# Nanobody variants against SecB

The target was protein-export protein SecB from Chromohalobacter salexigens.

Target sequence: MAEDNNQAAQGGNDAQNQLQFSMQRIYVKDISFESPNAPSVFQNAFKPKVGLDLNTTHKQVGENLYEVVVKVTAQVTNNEDGATAFLAEVEQAGLFRIAGLSDDQLDHTLGAFCPNMLFPYARECIDNLVNRGSFPPLMLSPVNFEGMYAQKKKRESEAAENAH

Starting nanobody, numbered sequentially along the chain: QLQLVETGGGLVKPGGSLRLSCVVSGFTISSYLMAWVRQAPGKELEWVSTIGGGYDAEYYEDSVRGRFTISTDNAKNTLYLQMSSLKPEDTAVYYCARTKYWGGDGLGDLDPWGQGTQVTVSS

A model of the two together, with the target as the first chain:
């Protein structure tokens, strides 16, 4: 078999180097809801002030395997007396298999694309928590993760320049 | 015609405060997400803060959180940005705009937006 060279092994390497992207799992890492002033909060006029925070993180957990976490925190106070109405928080995670991307493409995928896929799950979780607390719907609006990613990269570039 | 008019800019020393106003005509601000964005000389447009949606929730870019406060007066159809602890890095033309997103706004996502008001922070 004089022509039996390593083409099968080379073909296998080519297949392993092709673009791969799949969401292996979607899961909640942490979920919390607190309504520390119920039931009295329901007896007063509800004049909420809402602070929303959105944070995304990612880490490699295996070969071509990444965990991405979208954390949404809603802290709501009643402006009438400054008391907490509720605090709702979710850490919505996904496990992603990603291969065949450059370092820049991978960074973008983990920083923008994956969070965008996870956010609807986090939004529904927050909405359900708020509803279970007997509060009016929070109705989180969409997030432009591409825009957030671009602005974050700009700030990082500017911080590096200012350090000199 | 939809119109957004910003006022309240000016020259202020570092650590100072300003309040920007945006008077809106042609639509009701309480029905939309409203944002402040800014553009420093020679730089790209940068999102600062958004208000609206359920509970008139307030969203802030990290560098202004704790220093700036966005608010509305729905009776006057007016958007505000209270700026305090101002830094030279805050020097920019500030625009108010209507947006579809509570965070991560970009140039193509703002419709309409105003003419802007200059804020200059220098000693």
């Amino acid at each position: 078999m004089a022509e039996d060279n390593n083409q099968a092994a080379q073909g296998g390497n080519d297949a392993q180097n092709q673009l791969q992207f799949s969401m292996q799992r979607i899961y909640v890492k942490d979920i919390s809801f607190e309504s520390p002033n119920a039931p009295s909060v329901f007896q007063n006029a509800f004049k909420p002030k809402v602070g929303l925070d959105l944070n995304t993180t990612h880490k490699q957990v295996g070969e071509n395997l990444y965990e991405v976490v979208v954390k949404v925190t809603a802290q709501v106070t009643n402006n009438e007396d400054g008391a907490t109405a509720f605090l709702a928080e979710v850490e919505q995670a996904g496990l992603f298999r990603i291969a065949g991307l450059s370092d820049d493409q991978l960074d973008h995928t983990l920083g923008a694309f994956c969070p965008n896929m996870l956010f609807p799950y986090a939004r529904e979780c927050i909405d359900n928590l708020v509803n279970r607390g007997s509060f009016p719907p929070l109705m989180l609006s969409p997030v432009n993760f591409e825009g957030m990613y671009a602005q974050k990269k700009k700030r990082e570039s500017e911080a590096a320049e200012n350090a000199h | 015609q939809l119109q957004l008019v910003e006022t309240g800019g000016g020259l202020v020393k570092p650590g100072g405060s300003l309040r920007l106003s945006c008077v809106v005509s042609g639509f009701t601000i309480s029905s939309y997400l409203m944002a402040w964005v800014r553009q420093a000389p020679g730089k790209e447009l940068e999102w600062v803060s958004t208000i609206g949606g359920g509970y008139d929730a307030e969203y802030y870019e990290d560098s202004v959180r704790g220093r700036f406060t966005i608010s509305t007066d729905n009776a006057k159809n007016t958007l505000y940005l209270q700026m305090s602890s101002l830094k030279p890095e805050d020097t920019a033309v500030y625009y108010c705009a209507r947006t579809k997103y509570w965070g991560g706004d970009g140039l193509g996502d703002l419709d309409p937006w105003g003419q802007g008001t200059q804020v200059t922070v220098s000693s």

All structures and outcomes came from computational prediction, and nothing was measured in a laboratory.

## Glycine 104 to tyrosine

Swapping glycine 104 to tyrosine in the binder's CDR3 loop ranked lower than the parent sequence, here the starting design. The glycine backbone had hydrogen-bonded to target Asn144, whereas the variant could not be placed reliably, perhaps because the large ring did not fit.

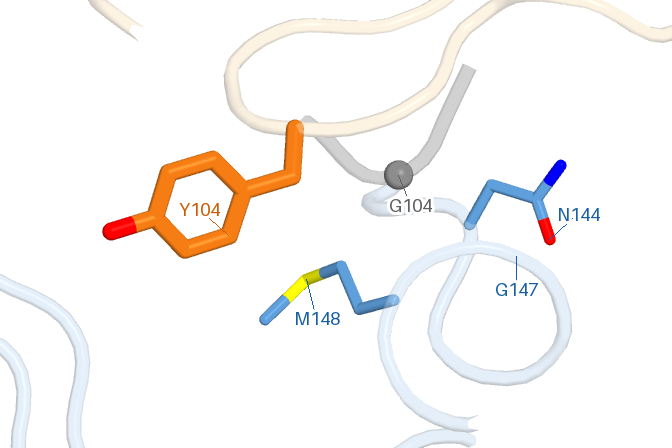
Glycine 104 to tyrosine (old side chain gray, new orange), with target Asn144, Gly147 and Met148 in blue. Dashes in these pictures mark polar contacts in a single prediction; a bond that most other predictions lack is treated as absent in the text.

## Glycine 54 to serine

Changing glycine 54 to serine in CDR2 probably put the design behind in the prediction. Gly54 had shared a backbone hydrogen bond with target Leu138. The variant's binding mode was uncertain, leaving the cause unclear.

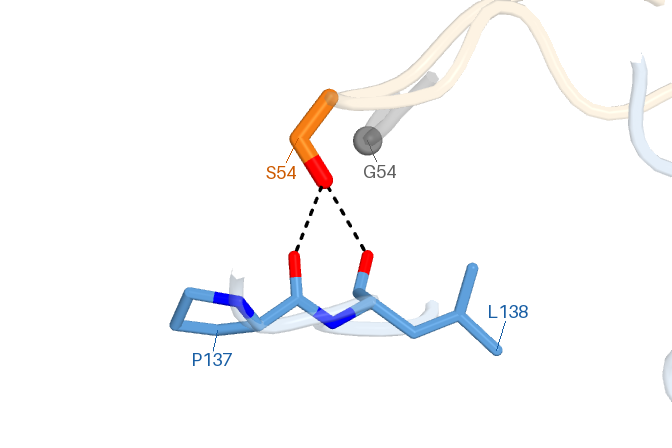
Glycine 54 to serine, with target Pro137 and Leu138.

## Aspartate 105 to proline

With aspartate 105 changed to proline in CDR3, the variant was expected to be a weaker binder. The aspartate had only grazed target Asn144, and no dependable complex emerged after the swap. Proline may have constrained this version of the loop unfavorably.

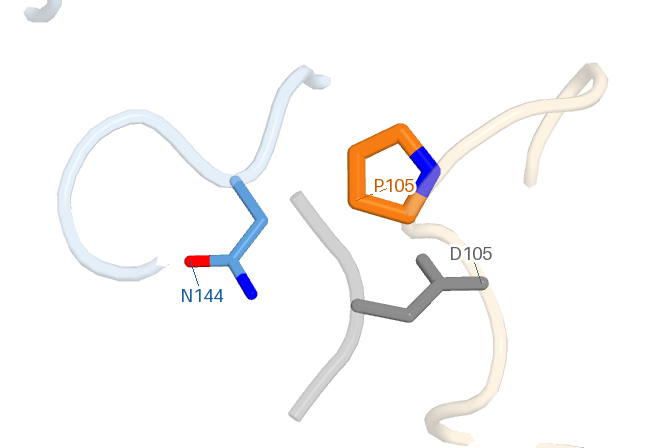
Aspartate 105 to proline, with target Asn144.

## Tyrosine 55 to phenylalanine, tyrosine 101 to asparagine and tryptophan 102 to tyrosine

Combining tyrosine 55 to phenylalanine in CDR2 with tyrosine 101 to asparagine and tryptophan 102 to tyrosine in CDR3 left the ranking about level, so the parent sequence stayed.

Binder Phe55 still lay against target Phe46, Pro48, Val50, Pro136 and Leu138, but lost Val76, Phe86 and the hydrogen bond to the Pro136 backbone. Binder Asn101 kept target Asn144 while releasing Pro142 and Val143. Binder Tyr102 took over from Gly103 in bonding to the target's Asn144 backbone. Gains and losses may have cancelled.

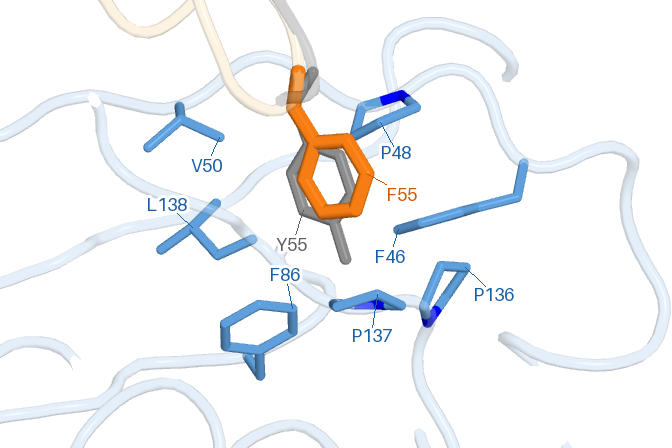
Tyrosine 55 to phenylalanine, with target Phe46, Pro48, Val50, Phe86, Pro136 and Leu138.

## Glycine 103 to methionine

The CDR3 swap of glycine 103 to methionine ranked about the same and was not retained. Methionine preserved the backbone hydrogen bond with target Asn144 and added packing against target Leu54, Val143 and Met148, without evident benefit.

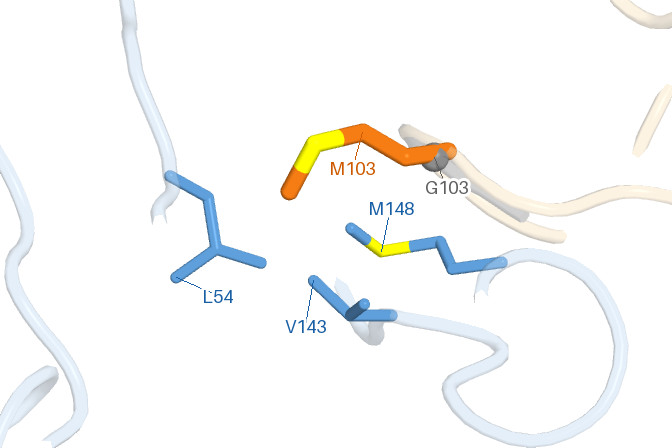
Glycine 103 to methionine, with target Leu54, Val143 and Met148.

## Tryptophan 102 to tyrosine

On its own, tryptophan 102 to tyrosine came out ahead in the prediction and entered the parent sequence. Both rings contacted target Leu52, Ser141 and Val143, and both residues paired with the Pro142 backbone. Tyrosine gave up packing on target Pro142 and a hydrogen bond to Ser141, but reached Leu140 and replaced binder Gly103 as the backbone partner of target Asn144. The smaller ring may have seated CDR3 better along this stretch.

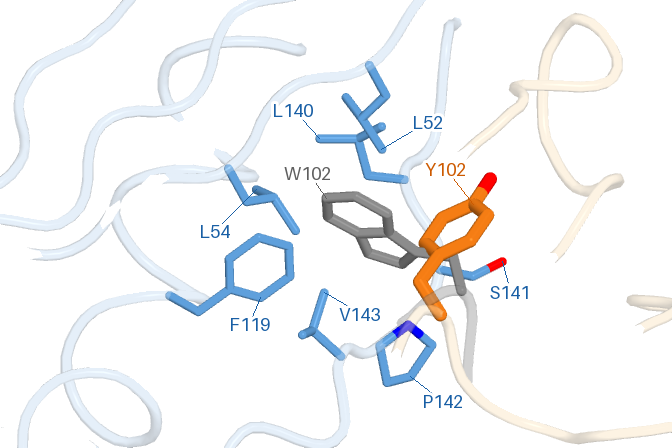
Tryptophan 102 to tyrosine, with target Leu52 and Leu140 through Val143.

## Glycine 104 to proline

Changing glycine 104 to proline was expected to give a stronger binder, and the swap was carried forward. A backbone hydrogen bond to target Asn144 gave way to packing on Gly147, Met148 and Gln151 in a target helix, while the backbone of binder Asp105 picked up Asn144. The compact, rigid ring plausibly suited a surface that could not accommodate tyrosine.

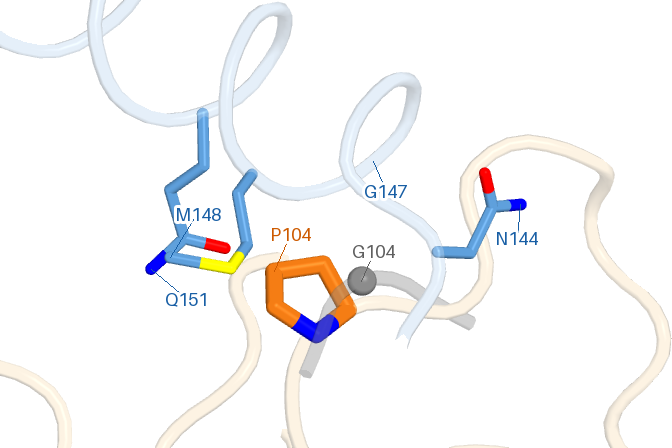
Glycine 104 to proline, with target Asn144, Gly147, Met148 and Gln151.

## Glycine 106 to leucine

The variant with glycine 106 changed to leucine in CDR3 ranked lower and was dropped. Glycine had lightly touched target Asn144 and Gly147, whereas leucine merely brushed Lys154. Binder Leu45 lost its backbone hydrogen bond to target Lys154, and binder Tyr102 left target Leu140. Other contacts formed, suggesting a shifted interface in which leucine found little to hold.

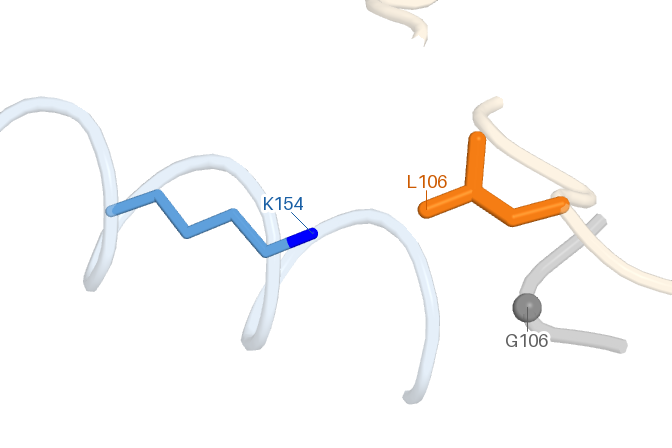
Glycine 106 to leucine near target Lys154, with the old binder superimposed on the new pose.

## Aspartate 56 to tyrosine

Swapping aspartate 56 to tyrosine in CDR2 came out far behind in the prediction. The aspartate had made only marginal contact with target Val50, and the variant had no reliable placement. The contacts did not explain so large an effect.

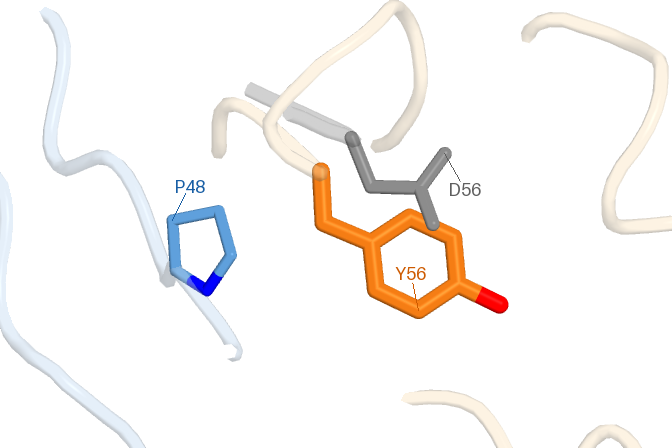
Aspartate 56 to tyrosine, with target Pro48.

## Alanine 57 to threonine, glutamate 58 to threonine and tyrosine 102 to glutamine

Together, alanine 57 to threonine and glutamate 58 to threonine in CDR2 and tyrosine 102 to glutamine in CDR3 ranked far lower. In the parent sequence, Ala57 rested on target Val50, Glu58 paired with the target strand at Val50 and Leu52, and Tyr102 lay along target Leu140 to Val143. The variant yielded no convincing complex, and no single swap could be blamed.

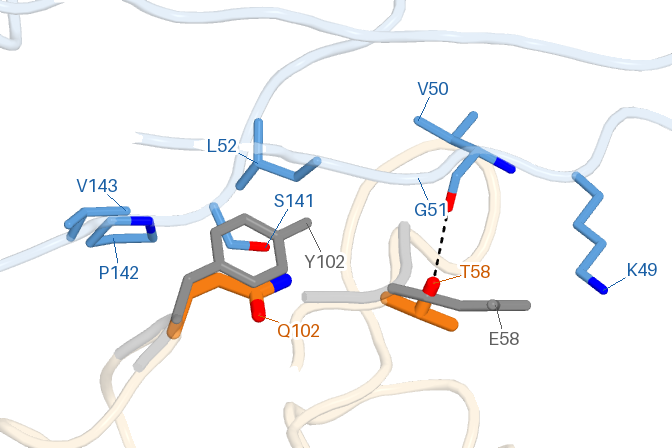
Tyrosine 102 to glutamine and glutamate 58 to threonine, with target Lys49 through Leu52 and Ser141 through Val143.

## Glutamate 58 to threonine, tyrosine 102 to glutamine and glycine 106 to leucine

A variant combining glutamate 58 to threonine, tyrosine 102 to glutamine and glycine 106 to leucine ranked higher and became the parent sequence.

Binder Thr58 preserved the strand pairing and added a hydrogen bond to the target's Val50 backbone. Binder Gln102 packed less widely than tyrosine but retained target Leu52 and the backbone bond with Pro142, while binder Leu106 made little contact. Binder Tyr55 gained a backbone bond with target Val50, and binder Asp56 a salt bridge with target Lys49. Closer pairing of CDR2 with the strand may have helped, although the swaps' contributions could not be separated.

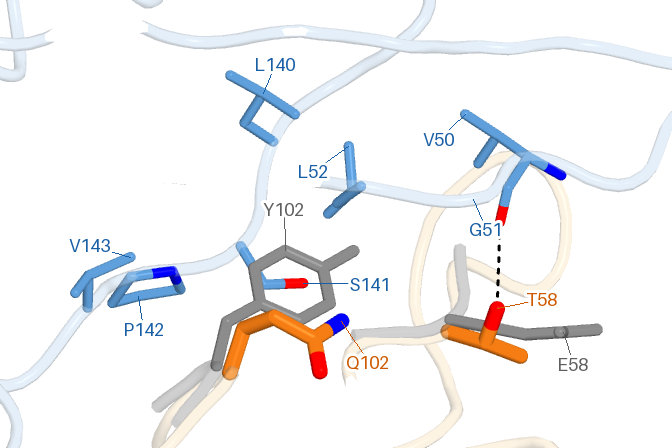
Tyrosine 102 to glutamine and glutamate 58 to threonine, with target Val50 through Leu52 and Leu140 through Val143.

## Tyrosine 55 to isoleucine

A far weaker binder was expected from swapping tyrosine 55 to isoleucine. The tyrosine had occupied a hydrophobic pocket of target Phe46, Pro48, Val50, Val76, Phe86, Pro136 and Leu138, hydrogen-bonding to the Pro136 backbone. The variant could not be positioned with confidence. A shorter, branched side chain presumably could not replace the aromatic ring in this pocket.

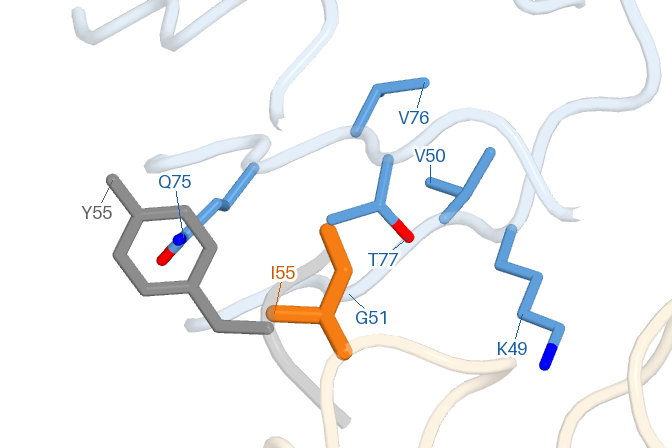
Tyrosine 55 to isoleucine near target Lys49, Val50 and Val76, with the old binder superimposed on the new pose.

## Alanine 57 to threonine

Alone, alanine 57 to threonine came out behind in the prediction. Threonine touched target Val50 as well as Leu52, but binder Tyr55 lost its backbone bond with Val50, Asp56 its salt bridge with target Lys49, and Gln102 its packing on Leu52. The added bulk likely disturbed its neighbors' fit.

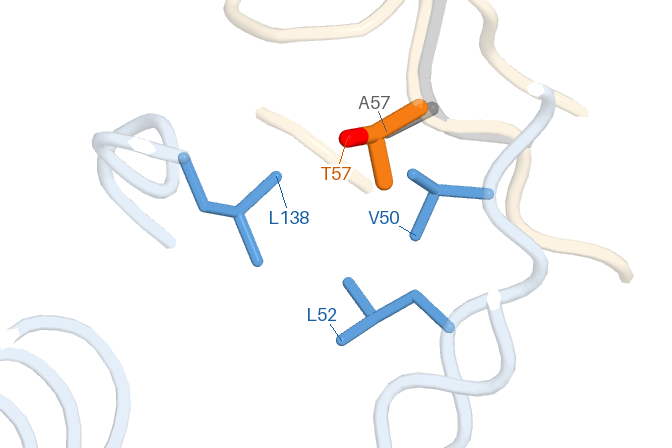
Alanine 57 to threonine, with target Val50, Leu52 and Leu138.

## Glycine 54 to tyrosine

Changing glycine 54 to tyrosine made little difference to the ranking and was not kept. The ring settled against target Leu138 and Met139, which glycine had only skimmed. Salt bridges were both lost and gained elsewhere, possibly offsetting the extra packing.

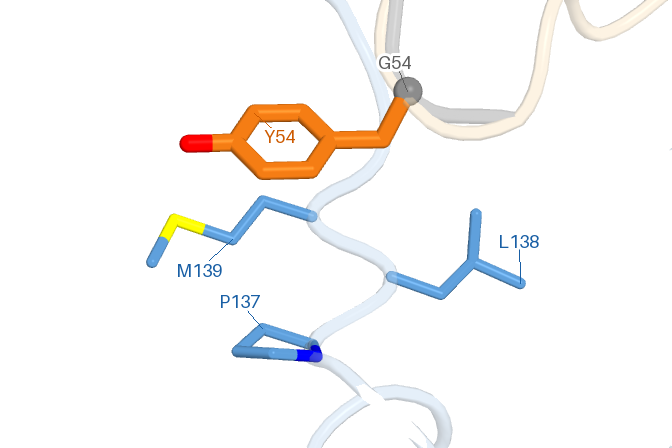
Glycine 54 to tyrosine, with target Pro137, Leu138 and Met139.

## Aspartate 105 to proline beside Pro104

In the current parent sequence, aspartate 105 to proline ranked higher and was retained. Aspartate's hydrogen bond to target Asn144 disappeared, and proline scarcely reached target Gly147. However, binder Asp109 now bonded to Asn144, and binder Leu106 packed against Gly147. The same swap had ranked lower between glycines, suggesting that its value depended on the surrounding loop, now flanked by Pro104 and Leu106.

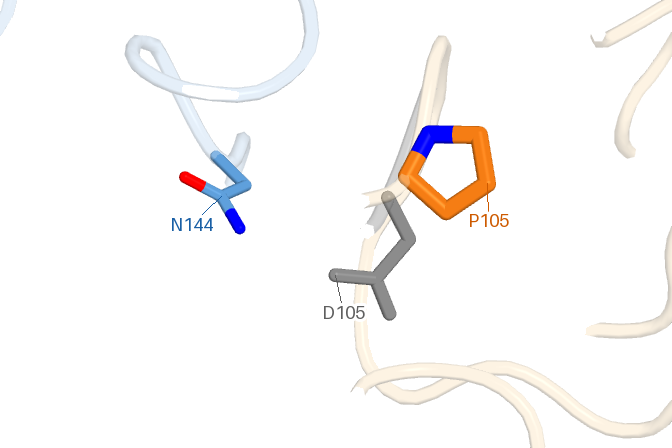
Aspartate 105 to proline, with target Asn144.

## Glycine 54 to tyrosine with Pro105 present

Repeated in the updated parent sequence, glycine 54 to tyrosine again came out about even and was left out. The ring covered target Pro137, Leu138 and Met139, but backbone hydrogen bonds from binder Trp47 to target Gln151 and from binder Tyr55 to target Val50 were lost.

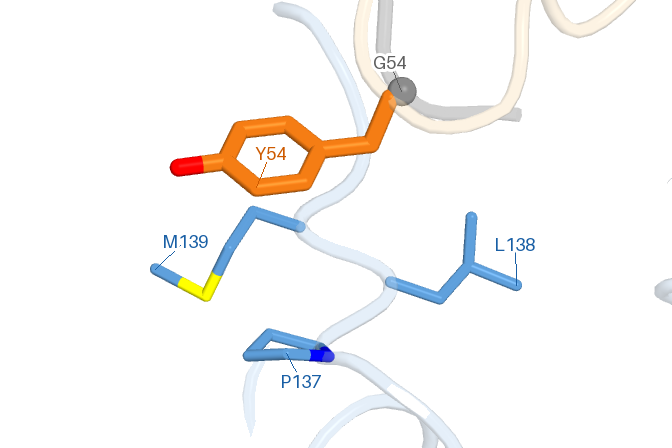
Glycine 54 to tyrosine, alongside target Pro137, Leu138 and Met139.

## Glycine 54 to glutamine

Swapping glycine 54 to glutamine left the ranking essentially unchanged, and glycine stayed. Glutamine added a hydrogen bond to the backbone of target Met139, but this polar contact seemed no more useful than tyrosine's packing.

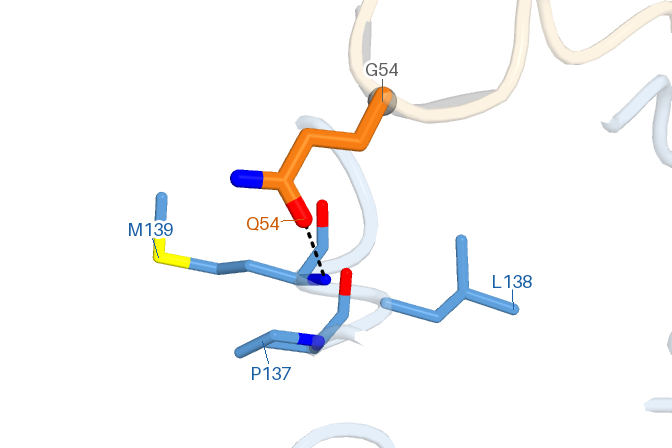
Glycine 54 to glutamine, with target Pro137, Leu138 and Met139.

## Alanine 57 to tryptophan

The alanine 57 to tryptophan variant ranked far lower. Where alanine had touched target Leu52, tryptophan also reached Val50, Ala74, Leu138 and Leu140. Meanwhile, binder Tyr55 lost target Val76 and Phe86 and its backbone bond with Val50. The bulky indole apparently made its contacts by partly unseating that tyrosine.

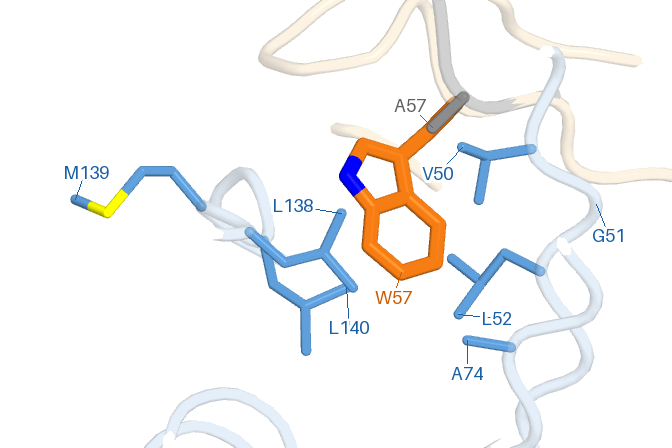
Alanine 57 to tryptophan, with target Val50, Leu52, Ala74, Leu138 and Leu140.

## Leucine 106 to serine

With leucine 106 changed to serine, the design was expected to be a weaker binder. Packing on target Glu146 and Gly147 was exchanged for a hydrogen bond to Asn144. Binder framework residues Leu45 and Trp47 also lost their backbone bonds to target Lys154 and Gln151, suggesting that leucine, in this version of CDR3, helped hold the helix against the binder.

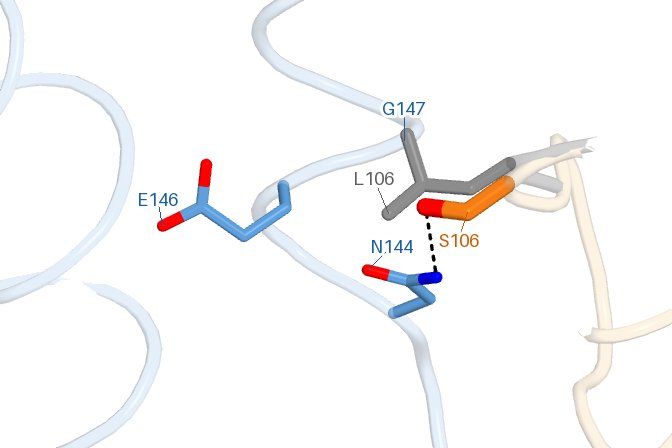
Leucine 106 to serine, with target Asn144, Glu146 and Gly147.

## Final design and target preferences

The best design carried glutamate 58 to threonine, tryptophan 102 to glutamine, glycine 104 to proline, aspartate 105 to proline and glycine 106 to leucine. It ranked far higher than the start, with a confidently predicted interface.

Final sequence: QLQLVETGGGLVKPGGSLRLSCVVSGFTISSYLMAWVRQAPGKELEWVSTIGGGYDATYYEDSVRGRFTISTDNAKNTLYLQMSSLKPEDTAVYYCARTKYQGPPLLGDLDPWGQGTQVTVSS

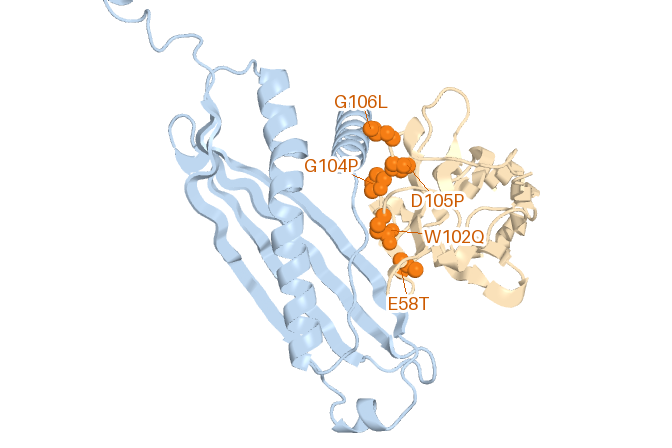
The final complex, with the target pale blue, the binder pale orange and side chains that differ from the start as orange spheres.

In CDR2, the predictions favored an aromatic residue at binder position 55, in the pocket around target Phe46, Phe86 and Pro136. Tyrosine served well, and phenylalanine was tolerated in a combined variant. They also favored a small alanine at 57 and backbone pairing from position 58, finally threonine, to target Val50 and Leu52. Added contacts at binder position 54 brought no clear gain.

In CDR3, the preferred designs kept position 102 paired with the target's Pro142 backbone, which did not require an aromatic side chain. They placed Pro104 against the target helix, followed by Pro105 and a hydrophobic Leu106, both of which had ranked lower in earlier contexts. Binder Tyr101 and Asp109 engaged target Asn144, while the framework supplied salt bridges from Glu46 and Glu61 to target Arg155 and from Arg65 to target Asp53.

The predictions argued against isoleucine at binder position 55, tyrosine at 56 or 104, threonine or tryptophan at 57, serine at 106 and probably serine at 54. Above all, they favored preserving the aromatic anchor and backbone pairing over adding contacts at their expense.